# A nanobody against a Synechococcus pentapeptide repeat protein

The starting design is a nanobody that sits against the loops of a pentapeptide repeat protein from Synechococcus sp., using all three CDRs. Every structure and binding effect here is a computed prediction, and nothing has been measured.

Target: MKEQHSWQSGTNPMNYSTEQTSVEELSKEIREHTGERVVLEGADLGEAKLSNTDLSNANLREADLGIADLTFANLREADLRGANLFGADLRGADLGGADLRGADLVGADLTFADLTFADLRGADLCLADVFGARNLTHEQLTEALLCNTVLPTGISLDPNRDCEG

Starting nanobody: QVQLQESGGGLVQSGGSLRLSCAASRNISELHQMGWYRQAPGNQRELVASITKGGNIQYVDSVKGRFTISRDIAENTVYLQMNSLNPEDTAVYYCKGIELLRRPYEEYWGKGTQVTVSS

Here is the predicted structure of the unmutated complex.
């Protein structure tokens, strides 16, 4: 039996964690939701077309968003811990306050994303393009992984700090 | 598979210039990142410059203002213009390309070209 969790007080979340629908159908449901926090823990959203989608406060823990189009998505305060964002297109996305601990952002395009107060501890930013990202600080990157990472102007960290080799 | 072939290395006097070329066997606009690395004897291979698919560029601090990475998509070629060379730039220079597949990503390396800067 698949397990799903819906613990948000005060609302009835839209829970997709155990859905056995195609990525296309799941993406449609996500794009059409209104006013409700979505629960997508562990969901398979590889290559999903989620541009401009409201995923604020979403539970995306360990979701597979590899190669997904998340351009201009609202991910404010989303829980993305351990999510697979390998090669995801996050150009211009709002990640303000998002929890990205341990997320796989290898090769993700974060250009011009808003990273205000995002938690990047343990996130893998190898090959990520973070050019032009807004409000990203030195401190947010202290415990991220950097290898072949394109960093915003004004960040003086070594973009190859964590390469193995 | 992407094959990378460097050219343009050689011997040059301090203060001189060289232009390295890296020809790719496939359309470079589809590679996530291309770059130049160098390895001097006794040292680890280090990034010199990289350019992303979107055209965003990084340089290691020791070459900023002296080296310029560029690409010609029509010719499937990445260049490194090296000006104001000094003996510390002596190394084998390698071209690297990265192809981001869903899993795993691929790294392609050229065989390297020697750059030697005499004092």
């Amino acid at each position: 039996m698949k397990e799903q969790h819906s613990w948000q007080s005060g609302t009835n979340p839209m829970n997709y964690s155990t859905e056995q629908t195609s990525v296309e159908e799941l993406s449609k449901e996500i794009r059409e939701h209104t006013g409700e926090r979505v629960v997508l823990e562990g969901a398979d959203l590889g290559e999903a077309k989620l541009s401009n989608t409201d995923l604020s406060n979403a539970n995306l823990r360990e979701a597979d968003l590899g190669i997904a189009d998340l351009t201009f998505a609202n991910l404010r305060e989303a829980d993305l811990r351990g999510a697979n964002l390998f090669g995801a297109d996050l150009r211009g996305a709002d990640l303000g306050g998002a929890d990205l601990r341990g997320a796989d952002l290898v090769g993700a395009d974060l250009t011009f994303a808003d990273l205000t107060f995002a938690d990047l501890r343990g996130a893998d930013l190898c090959l990520a393009d973070v050019f032009g990202a807004r409000n990203l600080t030195h401190e947010q990157l202290t415990e991220a992984l950097l290898c072949n990472t394109v960093l915003p102007t004004g960040i003086s960290l070594d973009p190859n700090r964590d390469c193995e080799g | 598979q992407v094959q990378l072939q460097e050219s343009g290395g050689g011997l040059v006097q301090s203060g001189g210039s060289l232009r390295l070329s890296c020809a790719a066997s496939r359309n470079i606009s589809e590679l996530h990142q291309m770059g130049w690395y160098r390895q001097a004897p006794g040292n680890q291979r280090e990034l010199v410059a990289s350019i992303t698919k979107g055209g965003n560029i990084q340089y290691v601090d020791s070459v900023k203002g002296r080296f310029t990475i560029s690409r010609d998509i029509a010719e499937n070629t990445v260049y490194l213009q090296m000006n104001s060379l000094n003996p510390e730039d002596t190394a084998v220079y390698y071209c690297k390309g990265i192809e981001l597949l869903r899993r795993p990503y691929e790294e392609y390396w050229g065989k390297g070209t020697q750059v030697t800067v005499s004092s």

Numbering is sequential along each chain, not by an antibody scheme. In CDR3, Ile98, Leu100 and Tyr105 cover a hydrophobic patch formed by target Phe86, Val106, Gly107 and Leu127, while Arg102 pairs with target Glu47. CDR1's His32 rests on target Gly107 and hydrogen-bonds to the Leu127 backbone. In CDR2, Thr52 and Asn56 hydrogen-bond to target Asp129, and Gln58 lies against Pro159. Framework Tyr37 hydrogen-bonds to target Asn148.

Each step mutates the nanobody and is compared with the baseline, the best design so far.

## CDR3 and the hydrophobic patch

Step 1, Arg103Glu/Tyr105Ser, is far inferior by the score, and the binder cannot be placed reliably. Arg103 only grazes target Asn84 and Phe86, whereas Tyr105 covers Phe86, Val106 and Leu127. Losing that ring is the likelier cause, though the charge reversal may contribute.

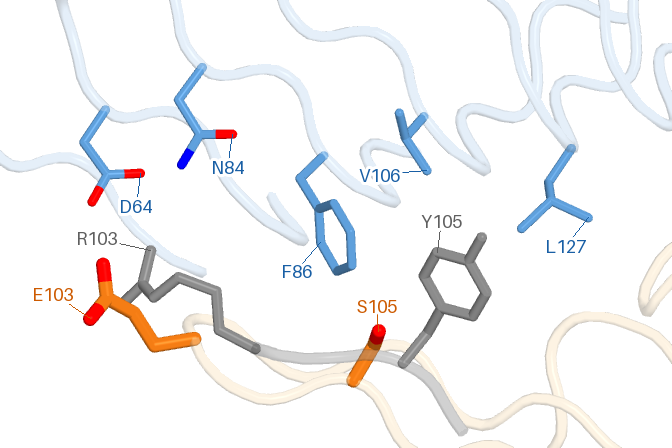
Arg103Glu/Tyr105Ser near target Phe86, Val106 and Leu127, with old side chains gray, new ones orange and target residues blue. Throughout, dashed lines are the polar contacts of just the one model drawn; a bond that most other predictions lack is treated as absent in the text.

Step 2, Ile98Val/Tyr105Phe, comes out about level, so the baseline stays. Val98 still meets target Leu127, Phe105 keeps the tyrosine's partners, and binder Arg103 now leans on Val106. The tyrosine hydroxyl looks dispensable.

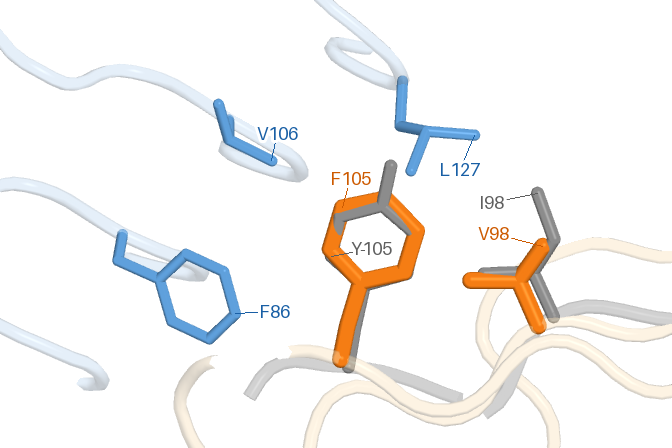
Ile98Val/Tyr105Phe beside target Phe86, Val106 and Leu127.

Step 3, Arg103Tyr/Tyr105Asn, is much inferior and yields no trustworthy binding mode. Again a small polar residue replaces the ring over the hydrophobic patch, and a tyrosine at 103 evidently does not compensate.

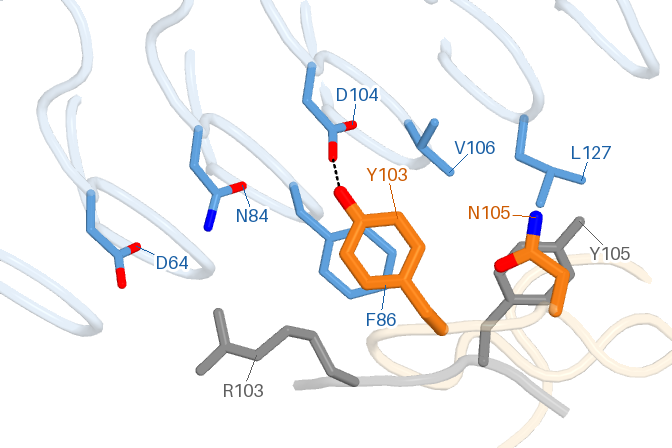
Arg103Tyr/Tyr105Asn near target Asn84, Phe86, Val106 and Leu127.

In step 4, Ile98Ser/Leu101Tyr is inferior by a wide margin, with an uncertain pose. Leu101 only brushes target Phe86, while Ile98 sits on Leu127. Serine may be too small and polar for a job valine can do, but the bulkier residue at 101 could also interfere.

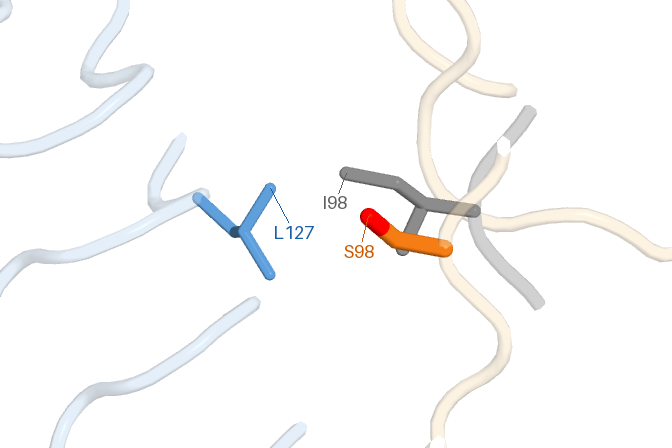
Ile98Ser beside target Leu127.

## Position 100 and the surrounding CDRs

Step 5, Gln58Tyr/Leu100Glu, is far inferior by the score, and no dependable complex emerges. The mutations replace the side chains touching target Pro159 and Phe86/Gly107, respectively. Burying a carboxylate against the latter, nonpolar pair is probably costly.

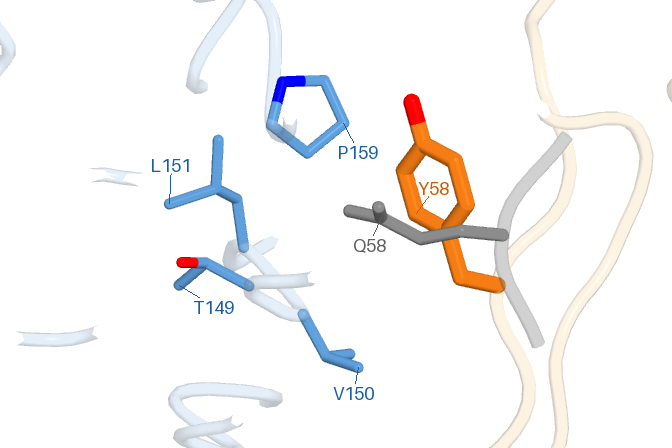
Gln58Tyr near target Val150 and Pro159.

Step 6, Asn56Asp/Leu100Phe, is also greatly inferior, leaving the placement unresolved. Asn56 hydrogen-bonds to target Asp129, so aspartate would bring like charges together. Phenylalanine keeps position 100 hydrophobic but may not fit leucine's space. Either could be responsible.

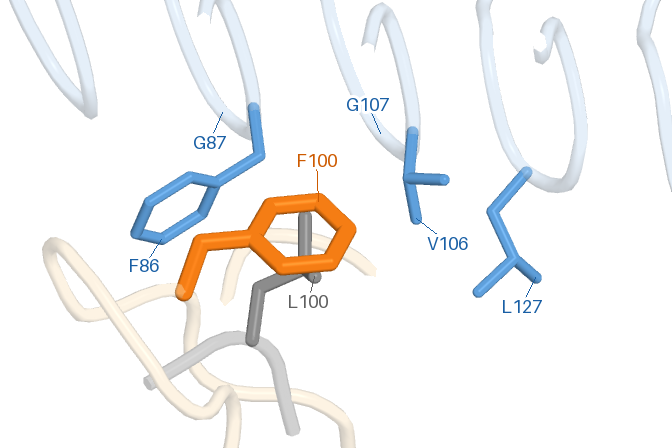
Leu100Phe near target Phe86 and Gly107.

With His32Met/Leu100Gly, step 7 is heavily inferior and has no reliable pose. Methionine cannot reproduce histidine's hydrogen bond to the target Leu127 backbone, and glycine leaves no side chain to cover Phe86 and Gly107.

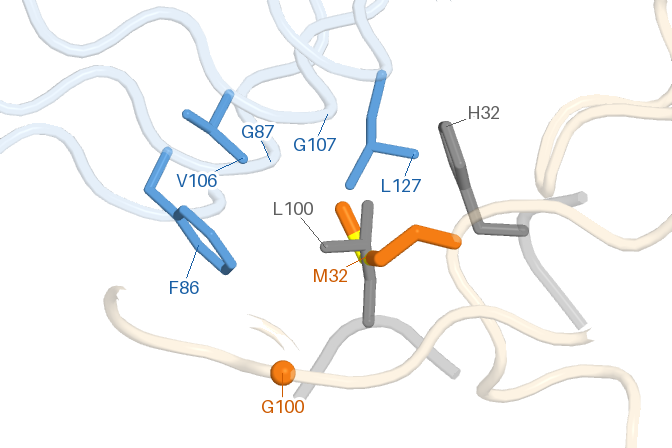
His32Met/Leu100Gly near target Phe86, Gly107 and Leu127.

Step 8, Leu100Lys/Tyr105Leu, is far inferior, and the binding mode is again uncertain. Both residues that cover target Phe86 change, one gaining a charge and the other losing its ring. Every replacement of Leu100 has fared badly, suggesting that shape matters along with hydrophobicity, although each had a companion mutation.

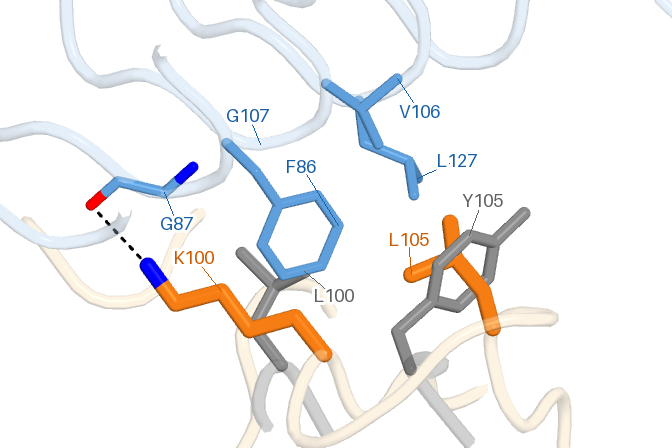
Leu100Lys/Tyr105Leu near target Phe86, Val106, Gly107 and Leu127.

## Positions 54, 104, 33 and 56

Step 9, Gly54Arg/Pro104Asn, is superior by the score and becomes the baseline. Neither original residue has a stable target contact. Arg54 now reaches from CDR2 to form salt bridges with target Asp89 and Asp109. It also lies against target Arg91, whose like charge the two acids presumably offset. Asn104 only skims Phe86, so the salt bridges are the more plausible explanation, though removing proline could also relax CDR3.

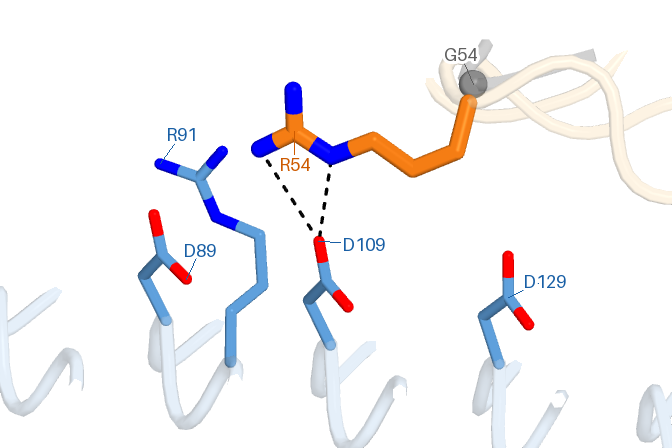
Gly54Arg among target Asp89, Arg91 and Asp109.

In step 10, Gln33Met/Asn104Gln is superior too, and both mutations carry forward. CDR1's Gln33 hydrogen-bonds to the target Asn148 backbone, and methionine trades that bond for close contact with Leu127 and Asn148. This may extend the cover over the hydrophobic patch. Position 104 remains marginal at Phe86.

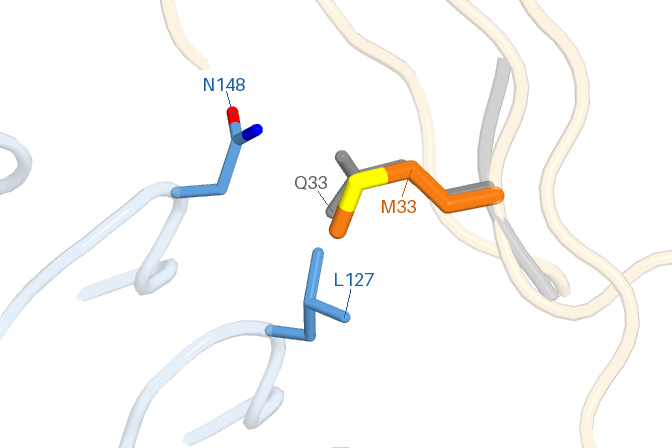
Gln33Met beside target Leu127 and Asn148.

Step 11, Met33His/Asn56Val, is much inferior, with no convincing placement. Histidine is more polar and less flexible than the methionine lying on target Leu127. Valine cannot supply Asn56's hydrogen bond to Asp129, and may also fit differently against Phe131.

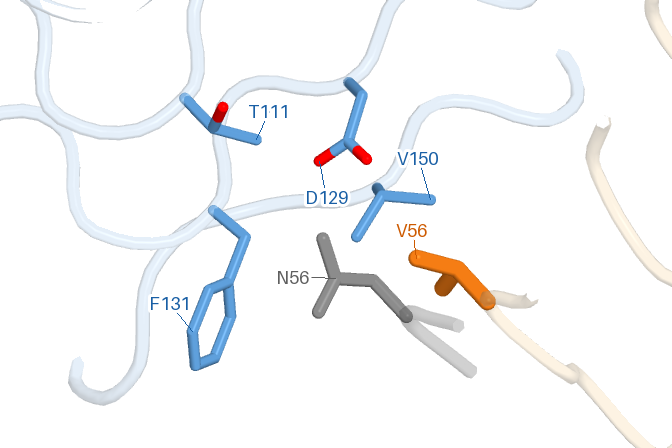
Asn56Val near target Asp129 and Phe131.

## CDR2 and its CDR3 companions

Step 12, Ile57Ala/Arg103Tyr, is far superior by the score and gives the new baseline. Ile57 has no lasting target contact, whereas Ala57 lightly touches target Val150, and neighboring binder Gln58 now settles against it. Arg103, by this point salt-bridged to target Asp64, becomes a tyrosine that only grazes Asp64, Asn84 and Phe86. These contacts do not readily explain so large a gain; perhaps alanine lets CDR2 seat better. The result also points to Tyr105Asn as the likely problem in step 3.

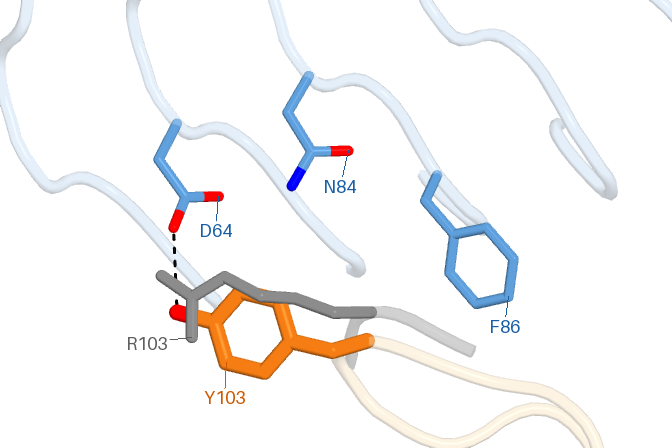
Arg103Tyr near target Asp64, Asn84 and Phe86.

Step 13, Thr52Asn/Ala57Ile, is greatly inferior. Asn52 keeps the hydrogen bond to target Asp129 but loses threonine's snug contact with it. Restoring Ile57 removes the touch on target Val150, and binder Met33 slips off Leu127. A hydrogen bond alone may not suffice at 52, but the reversion could account for the drop.

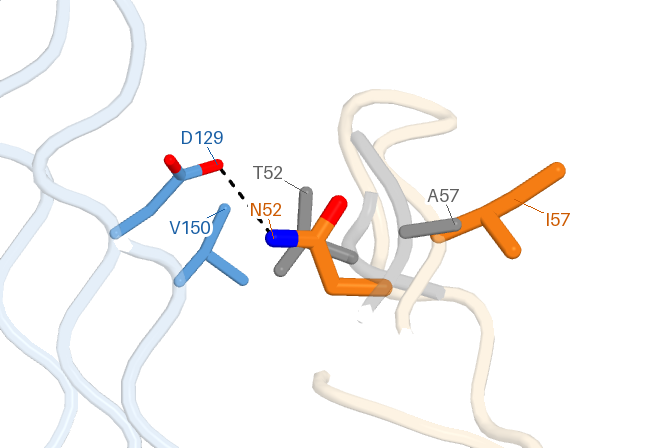
Thr52Asn/Ala57Ile near target Asp129 and Val150.

For step 14, Asn56Trp/Ile98Tyr is inferior by a large margin. Trp56 retains contact with target Phe131 but abandons Asp129. Tyr98 stays on target Leu127 and even adds a hydrogen bond to Asn148, without rescuing the design. The simplest reading is that Asp129 needs a neutral hydrogen-bond donor at 56, which fits the aspartate and valine results too.

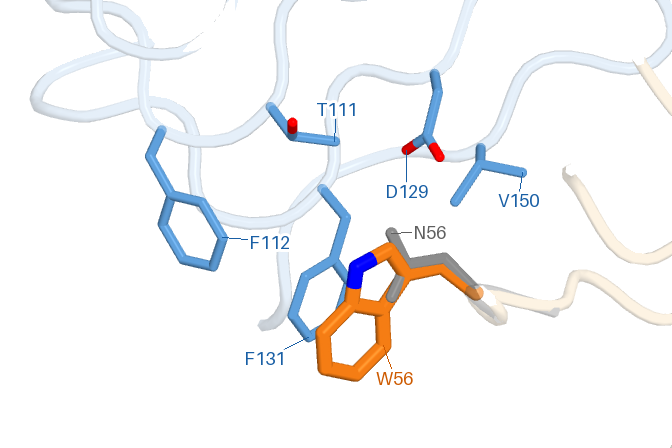
Asn56Trp near target Asp129 and Phe131.

Step 15, Ser50Gly/Thr52Tyr, is far inferior by the score and cannot be positioned with confidence. Glycine removes the hydroxyl that bonds to target Asn148 in the baseline, while tyrosine probably crowds the space threonine occupies beside Asp129.

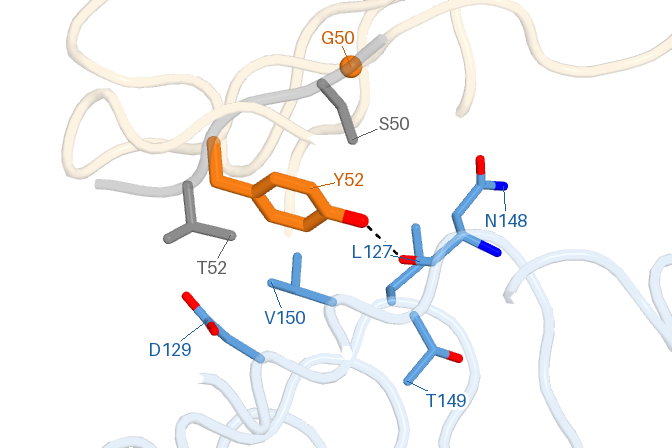
Ser50Gly/Thr52Tyr near target Asp129 and Asn148.

## What this target wants from a binder

The overall best is the step 12 design, Gln33Met/Gly54Arg/Ile57Ala/Arg103Tyr/Pro104Gln relative to the start. It is far superior to the starting nanobody in predicted binding, and its interface is modelled with confidence.

Final nanobody: QVQLQESGGGLVQSGGSLRLSCAASRNISELHMMGWYRQAPGNQRELVASITKRGNAQYVDSVKGRFTISRDIAENTVYLQMNSLNPEDTAVYYCKGIELLRYQYEEYWGKGTQVTVSS

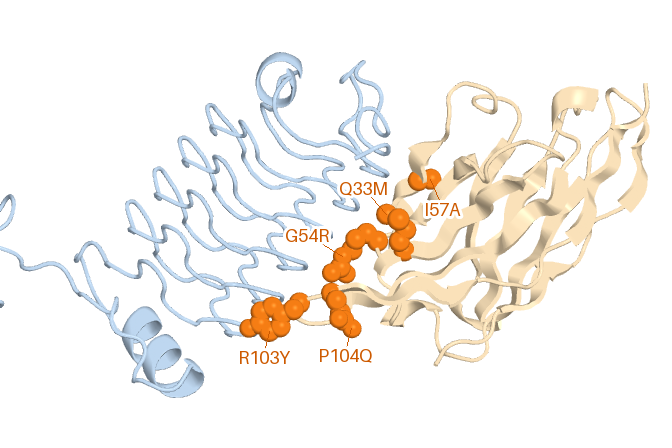
The final complex, with the target pale blue, the binder pale orange and side chains that differ from the start as orange spheres.

Since mutations came in pairs, single-position preferences remain inferences. Over the target's hydrophobic patch, the predictions favor an aromatic ring at binder position 105, leucine at 100, isoleucine or valine at 98, and methionine at 33, with His32 bonding to the target backbone alongside.

Around the patch, they favor compact polar side chains: Thr52 and Asn56 for target Asp129, Ser50 for Asn148, and Gln58, which ends up hydrogen-bonded to Asn148 and Asn160. The target's acids suit arginine, with Arg54 meeting Asp89 and Asp109, and Arg102 finishing against Asp44 and Asp64. The best design has a small residue at 57, while 103 and 104 make little contact and appear more permissive.

The predictions argue against charged or small polar replacements over the hydrophobic patch, losing the ring at 105, an acid facing target Asp129, and bulky aromatics at 52 or 56.